The target is UPF0738 protein Bsph_1225 from Lysinibacillus sphaericus.

Target sequence: MRKIYTIETSNFEQDQLHFSLNDNEVNLQLKPAGQLIADSDDFAFIYLLDAGEDYHYLRFPPSSWENLVHILQKKKDPILRINDEAIELINFYDELEMLVYNIEGNYNYGAEFVQTVEQHFKAILAE

Starting nanobody, numbered sequentially along the chain: EVQLVESGGGLVQPGRSLTLSCAASGFAFSDSLMGWYRQAPGKQRELVALIIATKTEYADSVKGRFTISRDNAKNSIYLQMNSLRPEDTALYYCAKLRITDDDYSTSEYAYWGQGTQVTVSS

Modelled complex:
Amino acid sequence: MRKIYTIETSNFEQDQLHFSLNDNEVNLQLKPAGQLIADSDDFAFIYLLDAGEDYHYLRFPPSSWENLVHILQKKKDPILRINDEAIELINFYDELEMLVYNIEGNYNYGAEFVQTVEQHFKAILAE
Amino acid sequence: EVQLVESGGGLVQPGRSLTLSCAASGFAFSDSLMGWYRQAPGKQRELVALIIATKTEYADSVKGRFTISRDNAKNSIYLQMNSLRPEDTALYYCAKLRITDDDYSTSEYAYWGQGTQVTVSS
């Protein structure tokens, strides 16, 4: 069954961003799928987690995008900590960088979403 | 605006194959959750297959026979239907889904094409 996990907390450890989740219902071996997509309908970035029979979605709403800017600045994939497990989110940095630049000025994503991404990631896009 | 145009339906004999196509426009196609649905006469519309990025899911009734695929360069998804059966007879719809939708079977927030008819009959 599909599940959506929304990022609640984060911290840095040794120059790597760690996202933490508390979900008592998670008892699956989750594997990073190495893919990030933009959800322009509900304003988020979504990283895909392989849960065996289904995909689970790790959702990054705009309230978390300051942390995503840090990921792009440090150029290092983040760690997801969930129920005492640690999962490196492989390809996250590469996928996020590609998405942010692909969204810039691309009104197929919708003007409001494009503006929101451009505003939050302006330190990256100005480079 | 979101536009979805299905094609490729027709009348085929049982055991044969058919490929459906859906051309999409008006949204960021490569990041979208897309699906195929079907509706037989007198029945509720049912999910057939989903695709998000490169990952796919199938209804149990079509696993091993149907394959959904995506071509981002052509803004299109496809449904390859093999080993067709009379119970596969339905109007097939292309859909763009909302990732956060709680229930893909009802698809309250989906965008729909007009559908393409598949009839499997001797």

All structures and outcomes described here are unverified predictions, computed rather than measured.

The first design, K55L/T106V/E108K, was a far better predicted binder than the start and became the running best. In CDR2, K55 had rested against target Y55, and leucine kept that contact while also reaching target L48. A branched hydrocarbon probably suited these nonpolar neighbors better than a charged side chain. Nearby, binder I52 also reached target L48 and binder T54 gained a backbone hydrogen bond to target Q35, although CDR3 lost backbone bonds to target R2. CDR3 positions 106 and 108 had no steady contact before or after. Because the edits came together, this design alone could not apportion the credit.

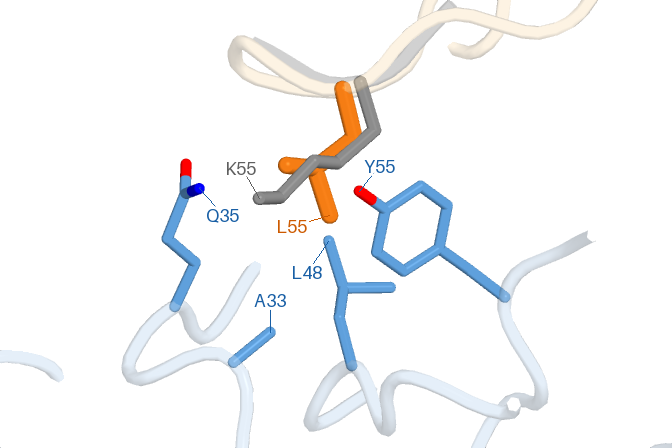
K55L, with the old side chain in gray, the new one in orange, and target A33, Q35, L48 and Y55 in blue. Throughout, dashed lines are the polar contacts of just the one model drawn; the discussion ignores those that don't recur across predictions.

I52W, in CDR2, was predicted to be severely damaging and was dropped. Tryptophan met the same target residues as isoleucine had: I37, L48 and Y57. Around it, however, binder L55 lost target L48, binder T54 lost its backbone bond to target Q35, and binder D31 no longer lay against target Y109. The large indole ring seemed to fit this hydrophobic patch only by displacing its neighbors.

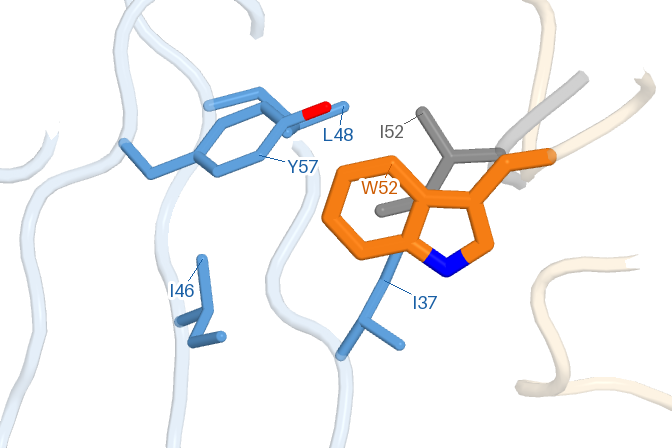
I52W with target I37, I46, L48 and Y57.

S105R, in CDR3, was computed to be neutral, so serine stayed. Neither side chain held a steady contact with the target. Elsewhere, binder I99 and D101 regained backbone hydrogen bonds to target R2, while binder E57 lost a salt bridge to that arginine and its contacts with target D54 and Y55. These shifts may have offset one another.

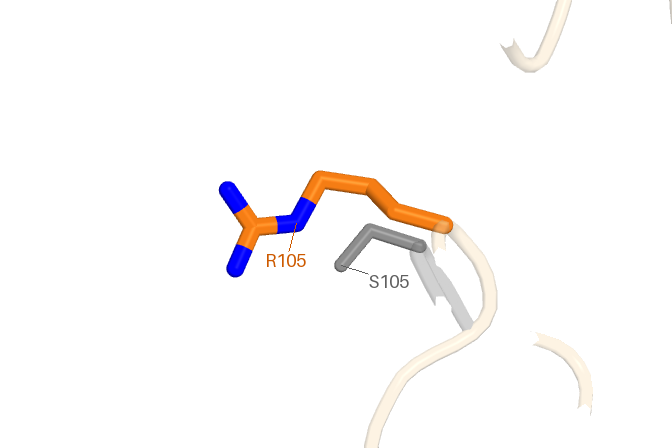
S105R, with no target residue near enough to draw.

With I99D, also in CDR3, predicted affinity was much lower, and the edit was discarded. Isoleucine had nestled against target D39, I46 and Y57, whereas the aspartate variant could not be placed reliably on the target. A likely reason was that the edit removed nonpolar surface and brought a negative charge toward target D39. Burying a carboxylate is costly, especially beside another one.

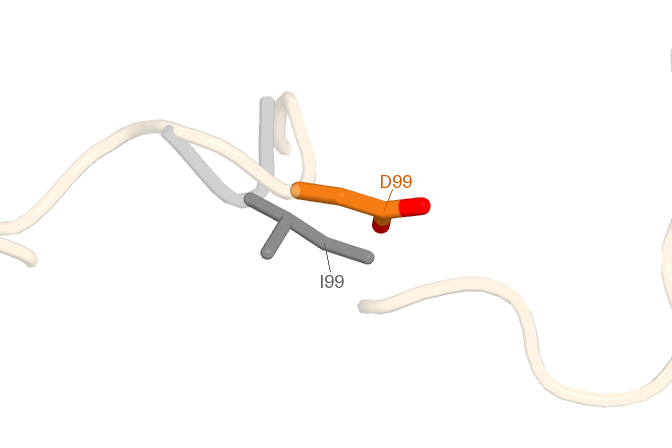
I99D, with the old binder laid onto the new pose and no target residue close enough to draw.

S107A was computed to be slightly favorable and joined the running best. This CDR3 position made no lasting contact as either serine or alanine, so the contacts did not explain the small gain from removing the hydroxyl.

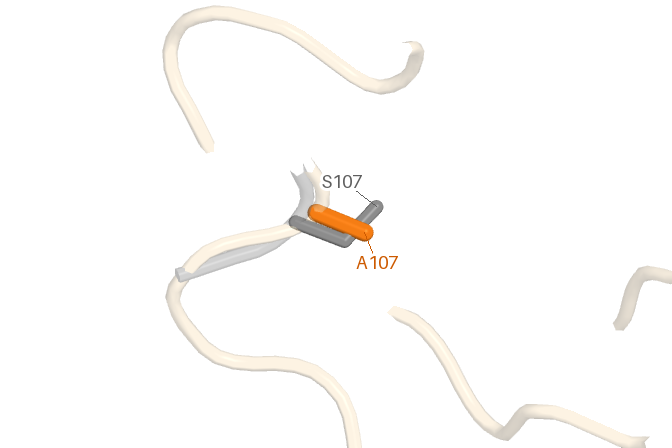
S107A, with no target residue within drawing distance.

E57F/K96H/T100R was predicted to be very harmful, and none of its edits was kept. In CDR2, E57 had touched target D54 and Y55 and hydrogen-bonded to the latter's backbone. In CDR3, K96 had formed a salt bridge with target D41, and T100 a hydrogen bond with target D42. After the edits, no dependable binding arrangement emerged. Phenylalanine's ring cannot replace glutamate's hydrogen bond, histidine is shorter than lysine and mostly uncharged, and arginine, though complementary to aspartate in charge, is much larger than threonine. Any of these could have contributed.

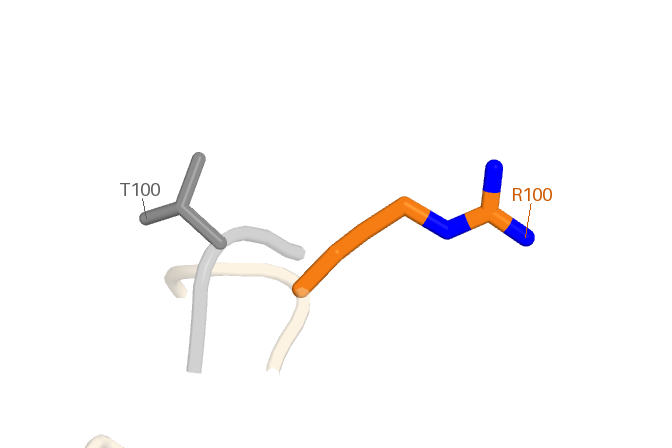
T100R, with the old binder overlaid on the new pose and no target residue near enough to show.

I99V gave a poorer predicted binder, and isoleucine was retained. In the running best, I99 lay against target D39 and Y57, while valine, one carbon smaller, reached only the tyrosine. New contacts from binder R98 to target D41 and from binder D31 to the backbone of target A38 did not compensate. Together with I99D, this suggested that the site needed both the nonpolar character and the reach of isoleucine.

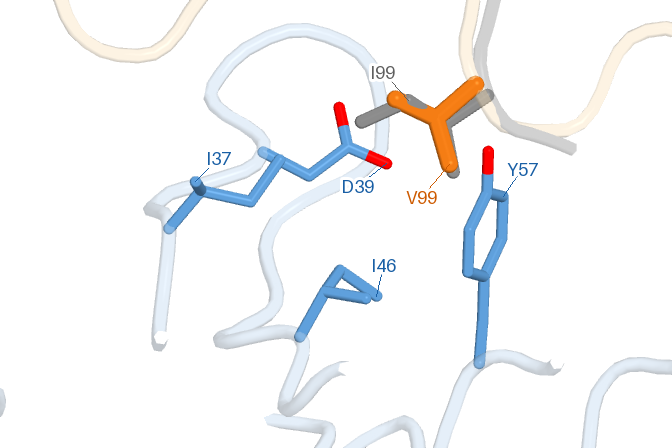
I99V with target I37, D39, I46 and Y57.

D31F/T54H/Y104Q, with an edit in each CDR, was computed to be strongly unfavorable and was set aside. In CDR1, D31 had contacted target I37 and A38 and hydrogen-bonded to target Y109. Phenylalanine lay against target I37, L99 and Y109 but could not make that bond. In CDR2, H54 only grazed target Q35, to which threonine had been hydrogen-bonded. In CDR3, Q104 lost the tyrosine's contacts with target R2 and Y57. Each position gave something up, so no single edit could be blamed.

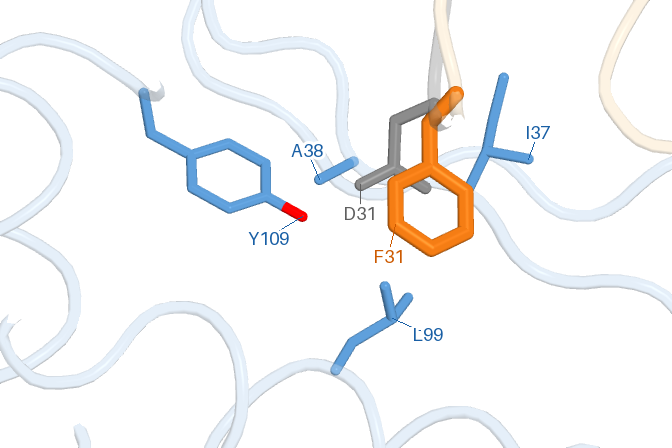
D31F with target I37, A38, L99 and Y109.

D102E, in CDR3, was predicted to be harmless but brought no benefit and was not carried forward. Neither acid engaged the target steadily, which probably left room for a longer side chain of the same charge. Binder D31 gained a hydrogen bond to the backbone of target A38, to no evident effect.

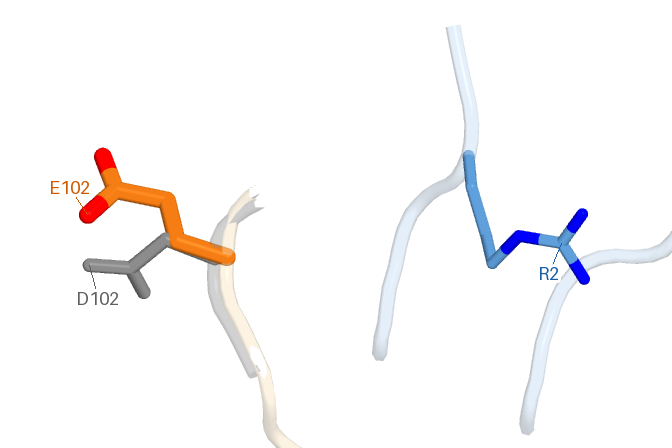
D102E with target R2.

E57D, in CDR2, was predicted to be slightly advantageous and entered the running best. The shorter aspartate gave up glutamate's close fit against target D54 and Y55, along with the hydrogen bond to the tyrosine's backbone, and its charge sat near the likewise negative target D54. These local changes did not explain a gain. Binder I99 did recover its backbone hydrogen bond to target R2, which may have helped.

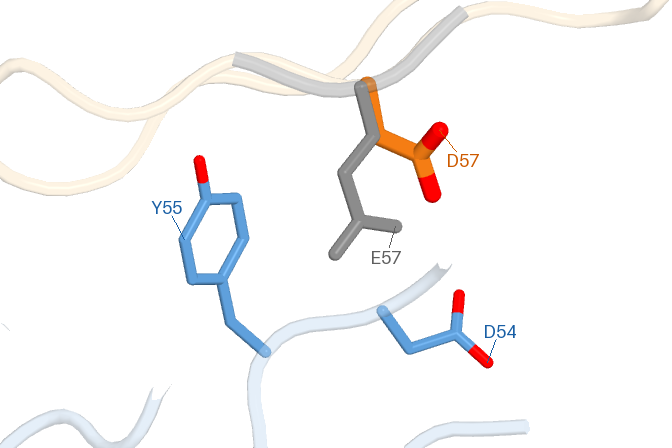
E57D with target D54 and Y55.

Predicted affinity was lower with L55S, so leucine remained in CDR2. Serine still touched target Y55 and added a hydrogen bond to target Q35, but it no longer reached target L48, and binder T54 lost its own backbone bond to that glutamine. The new polar contact was apparently a poor trade for leucine's hydrophobic coverage.

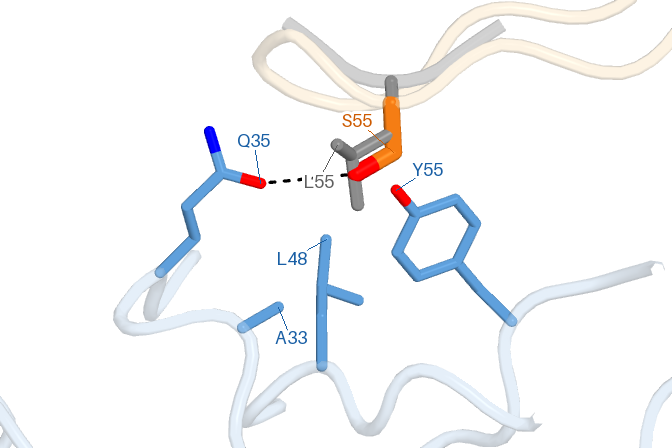
L55S with target A33, Q35, L48 and Y55.

L55K, which restored the starting residue, was computed to be unfavorable and was not kept. Lysine lay along target Y55 and hydrogen-bonded to the backbone of target G52 and D54. However, neither it nor binder I52 contacted target L48, and the backbone bond from binder T54 to target Q35 disappeared again. This reversal isolated position 55, indicating that leucine supplied at least part of the first design's gain. Both polar alternatives made hydrogen bonds of their own, yet covering target L48 appeared to matter more.

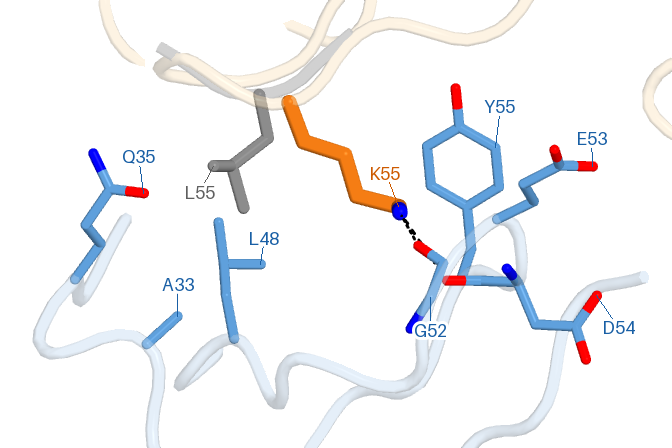
L55K with target A33, Q35, L48, G52, E53, D54 and Y55.

A53S, in CDR2, was predicted to be tolerated, with no clear gain, and the running best kept alanine. Alanine had only brushed target Q35, I37 and L48, whereas serine hydrogen-bonded to the glutamine. A hydroxyl gives up bonds to water on entering an interface, so the exchange may have been roughly even.

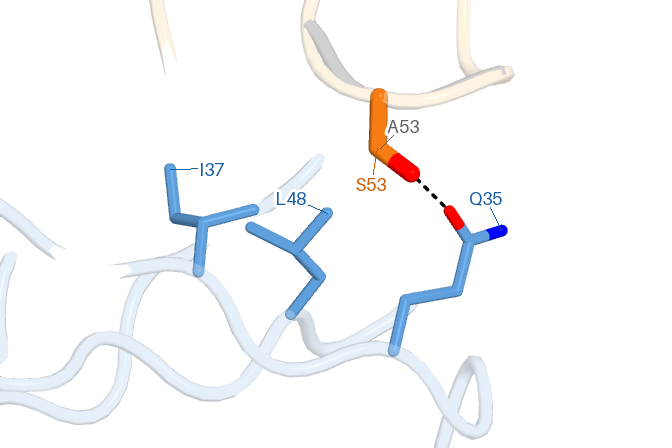
A53S with target Q35, I37 and L48.

A53Y made a much poorer predicted binder and was rejected. Tyrosine settled against target Q35 more fully than alanine had, but binder D31 lost its close fit with target I37, A38 and Y109. Given that serine was tolerated, bulk was the likelier problem than the hydroxyl: the ring may have pushed CDR1 away from its site.

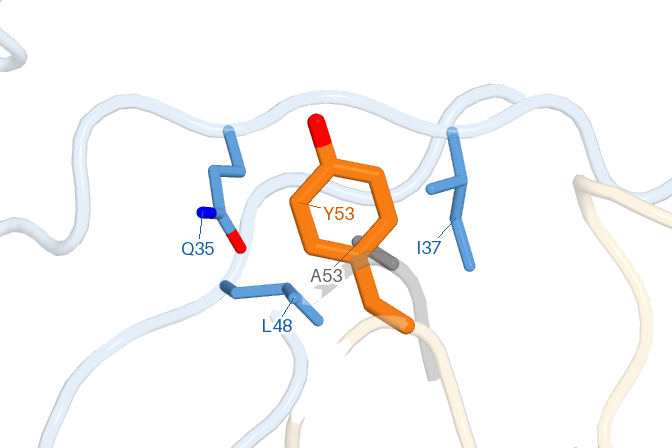
A53Y with target Q35, I37 and L48.

I52W, now made on the updated running best, was again predicted to be very harmful, and isoleucine stayed. Tryptophan kept target I37, L48 and Y57 and even added target I46. Meanwhile, binder T54 lost its hydrogen bonds to target Q35, and binder D31 slipped off target A38. As before, the larger residue seemed to be accommodated at the expense of the surrounding interface.

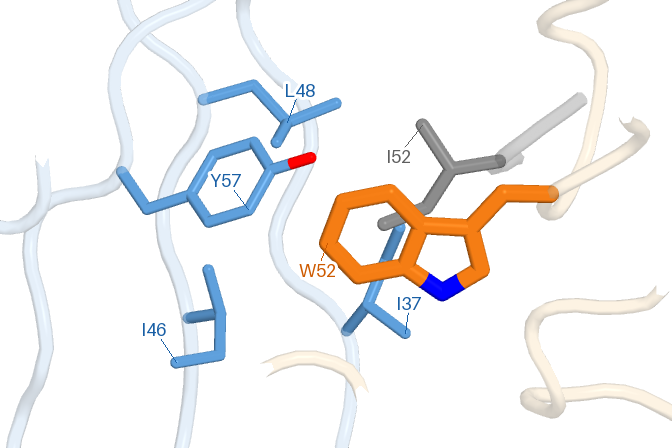
I52W alongside target I37, I46, L48 and Y57.

D31W, in CDR1, was predicted to be damaging and was dropped. Aspartate had fitted against target I37, A38 and Y109 and accepted a hydrogen bond from the tyrosine. Tryptophan, despite its size, made only glancing contact with target I37, and binder I99 lost its backbone bond to target R2. The indole probably could not occupy the space that held the small acid.

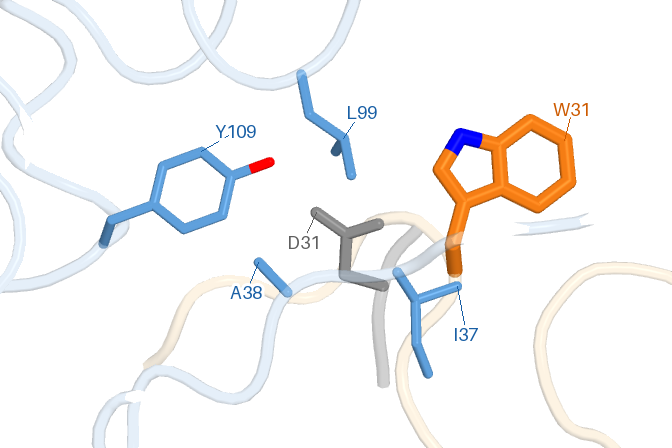
D31W with target I37, A38, L99 and Y109.

D31S lowered predicted affinity, leaving the running best unchanged. Serine stayed against target A38 and hydrogen-bonded to its backbone, but lost target I37 and Y109. Binder Y104 also lost its hydrogen bond to target R2. Being small and polar was apparently not enough here, and every replacement tried at position 31 lacked aspartate's hydrogen bond to target Y109.

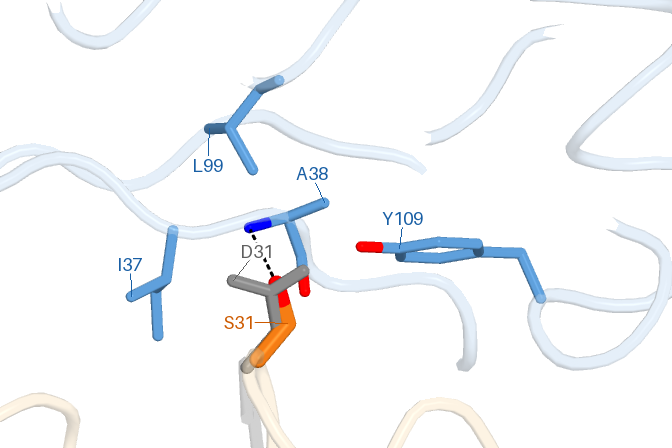
D31S with target I37, A38, L99 and Y109.

The best design overall carried K55L/E57D/T106V/S107A/E108K. It was a far better predicted binder than the start, with a confidently modelled interface.

Final sequence: EVQLVESGGGLVQPGRSLTLSCAASGFAFSDSLMGWYRQAPGKQRELVALIIATLTDYADSVKGRFTISRDNAKNSIYLQMNSLRPEDTALYYCAKLRITDDDYSVAKYAYWGQGTQVTVSS

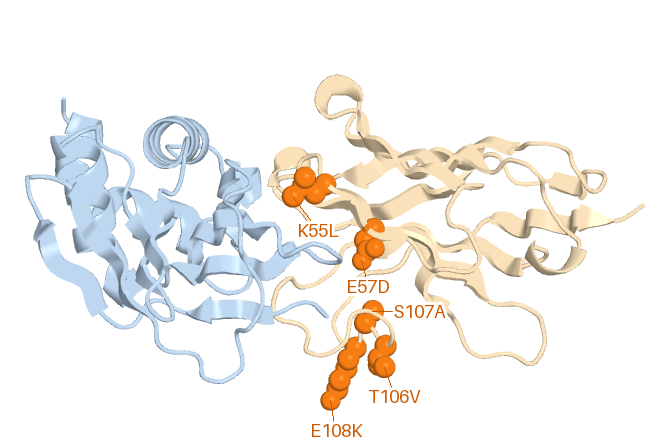
The whole final complex, with the target in pale blue, the binder in pale orange, and side chains that differ from the start as orange spheres.

For this target, the predictions favored medium-sized aliphatic side chains on the hydrophobic face of its strands: binder I52 against target I37, L48 and Y57, binder L55 against target L48 and Y55, and binder I99 against target D39 and Y57. They also favored aspartate at binder position 31, hydrogen-bonded to target Y109, and a small residue at 53. The best design retained polar links from binder T54 to target Q35, binder K96 to target D41, binder R98 and T100 to target D42, and binder Y104 and the CDR3 backbone to target R2, as well as a backbone bond from binder A28 to target N108. None of these links was tested in isolation. Preferences for aspartate at 57 and alanine at 107 were slight, and the edits at 102 and 105 made little difference.

The predictions argued against large aromatics at binder positions 31, 52 and 53, serine at 31, polar residues at 55, and a shorter or acidic residue at 99. An added contact or hydrogen bond generally brought no predicted benefit when it disturbed the fit already made by these positions.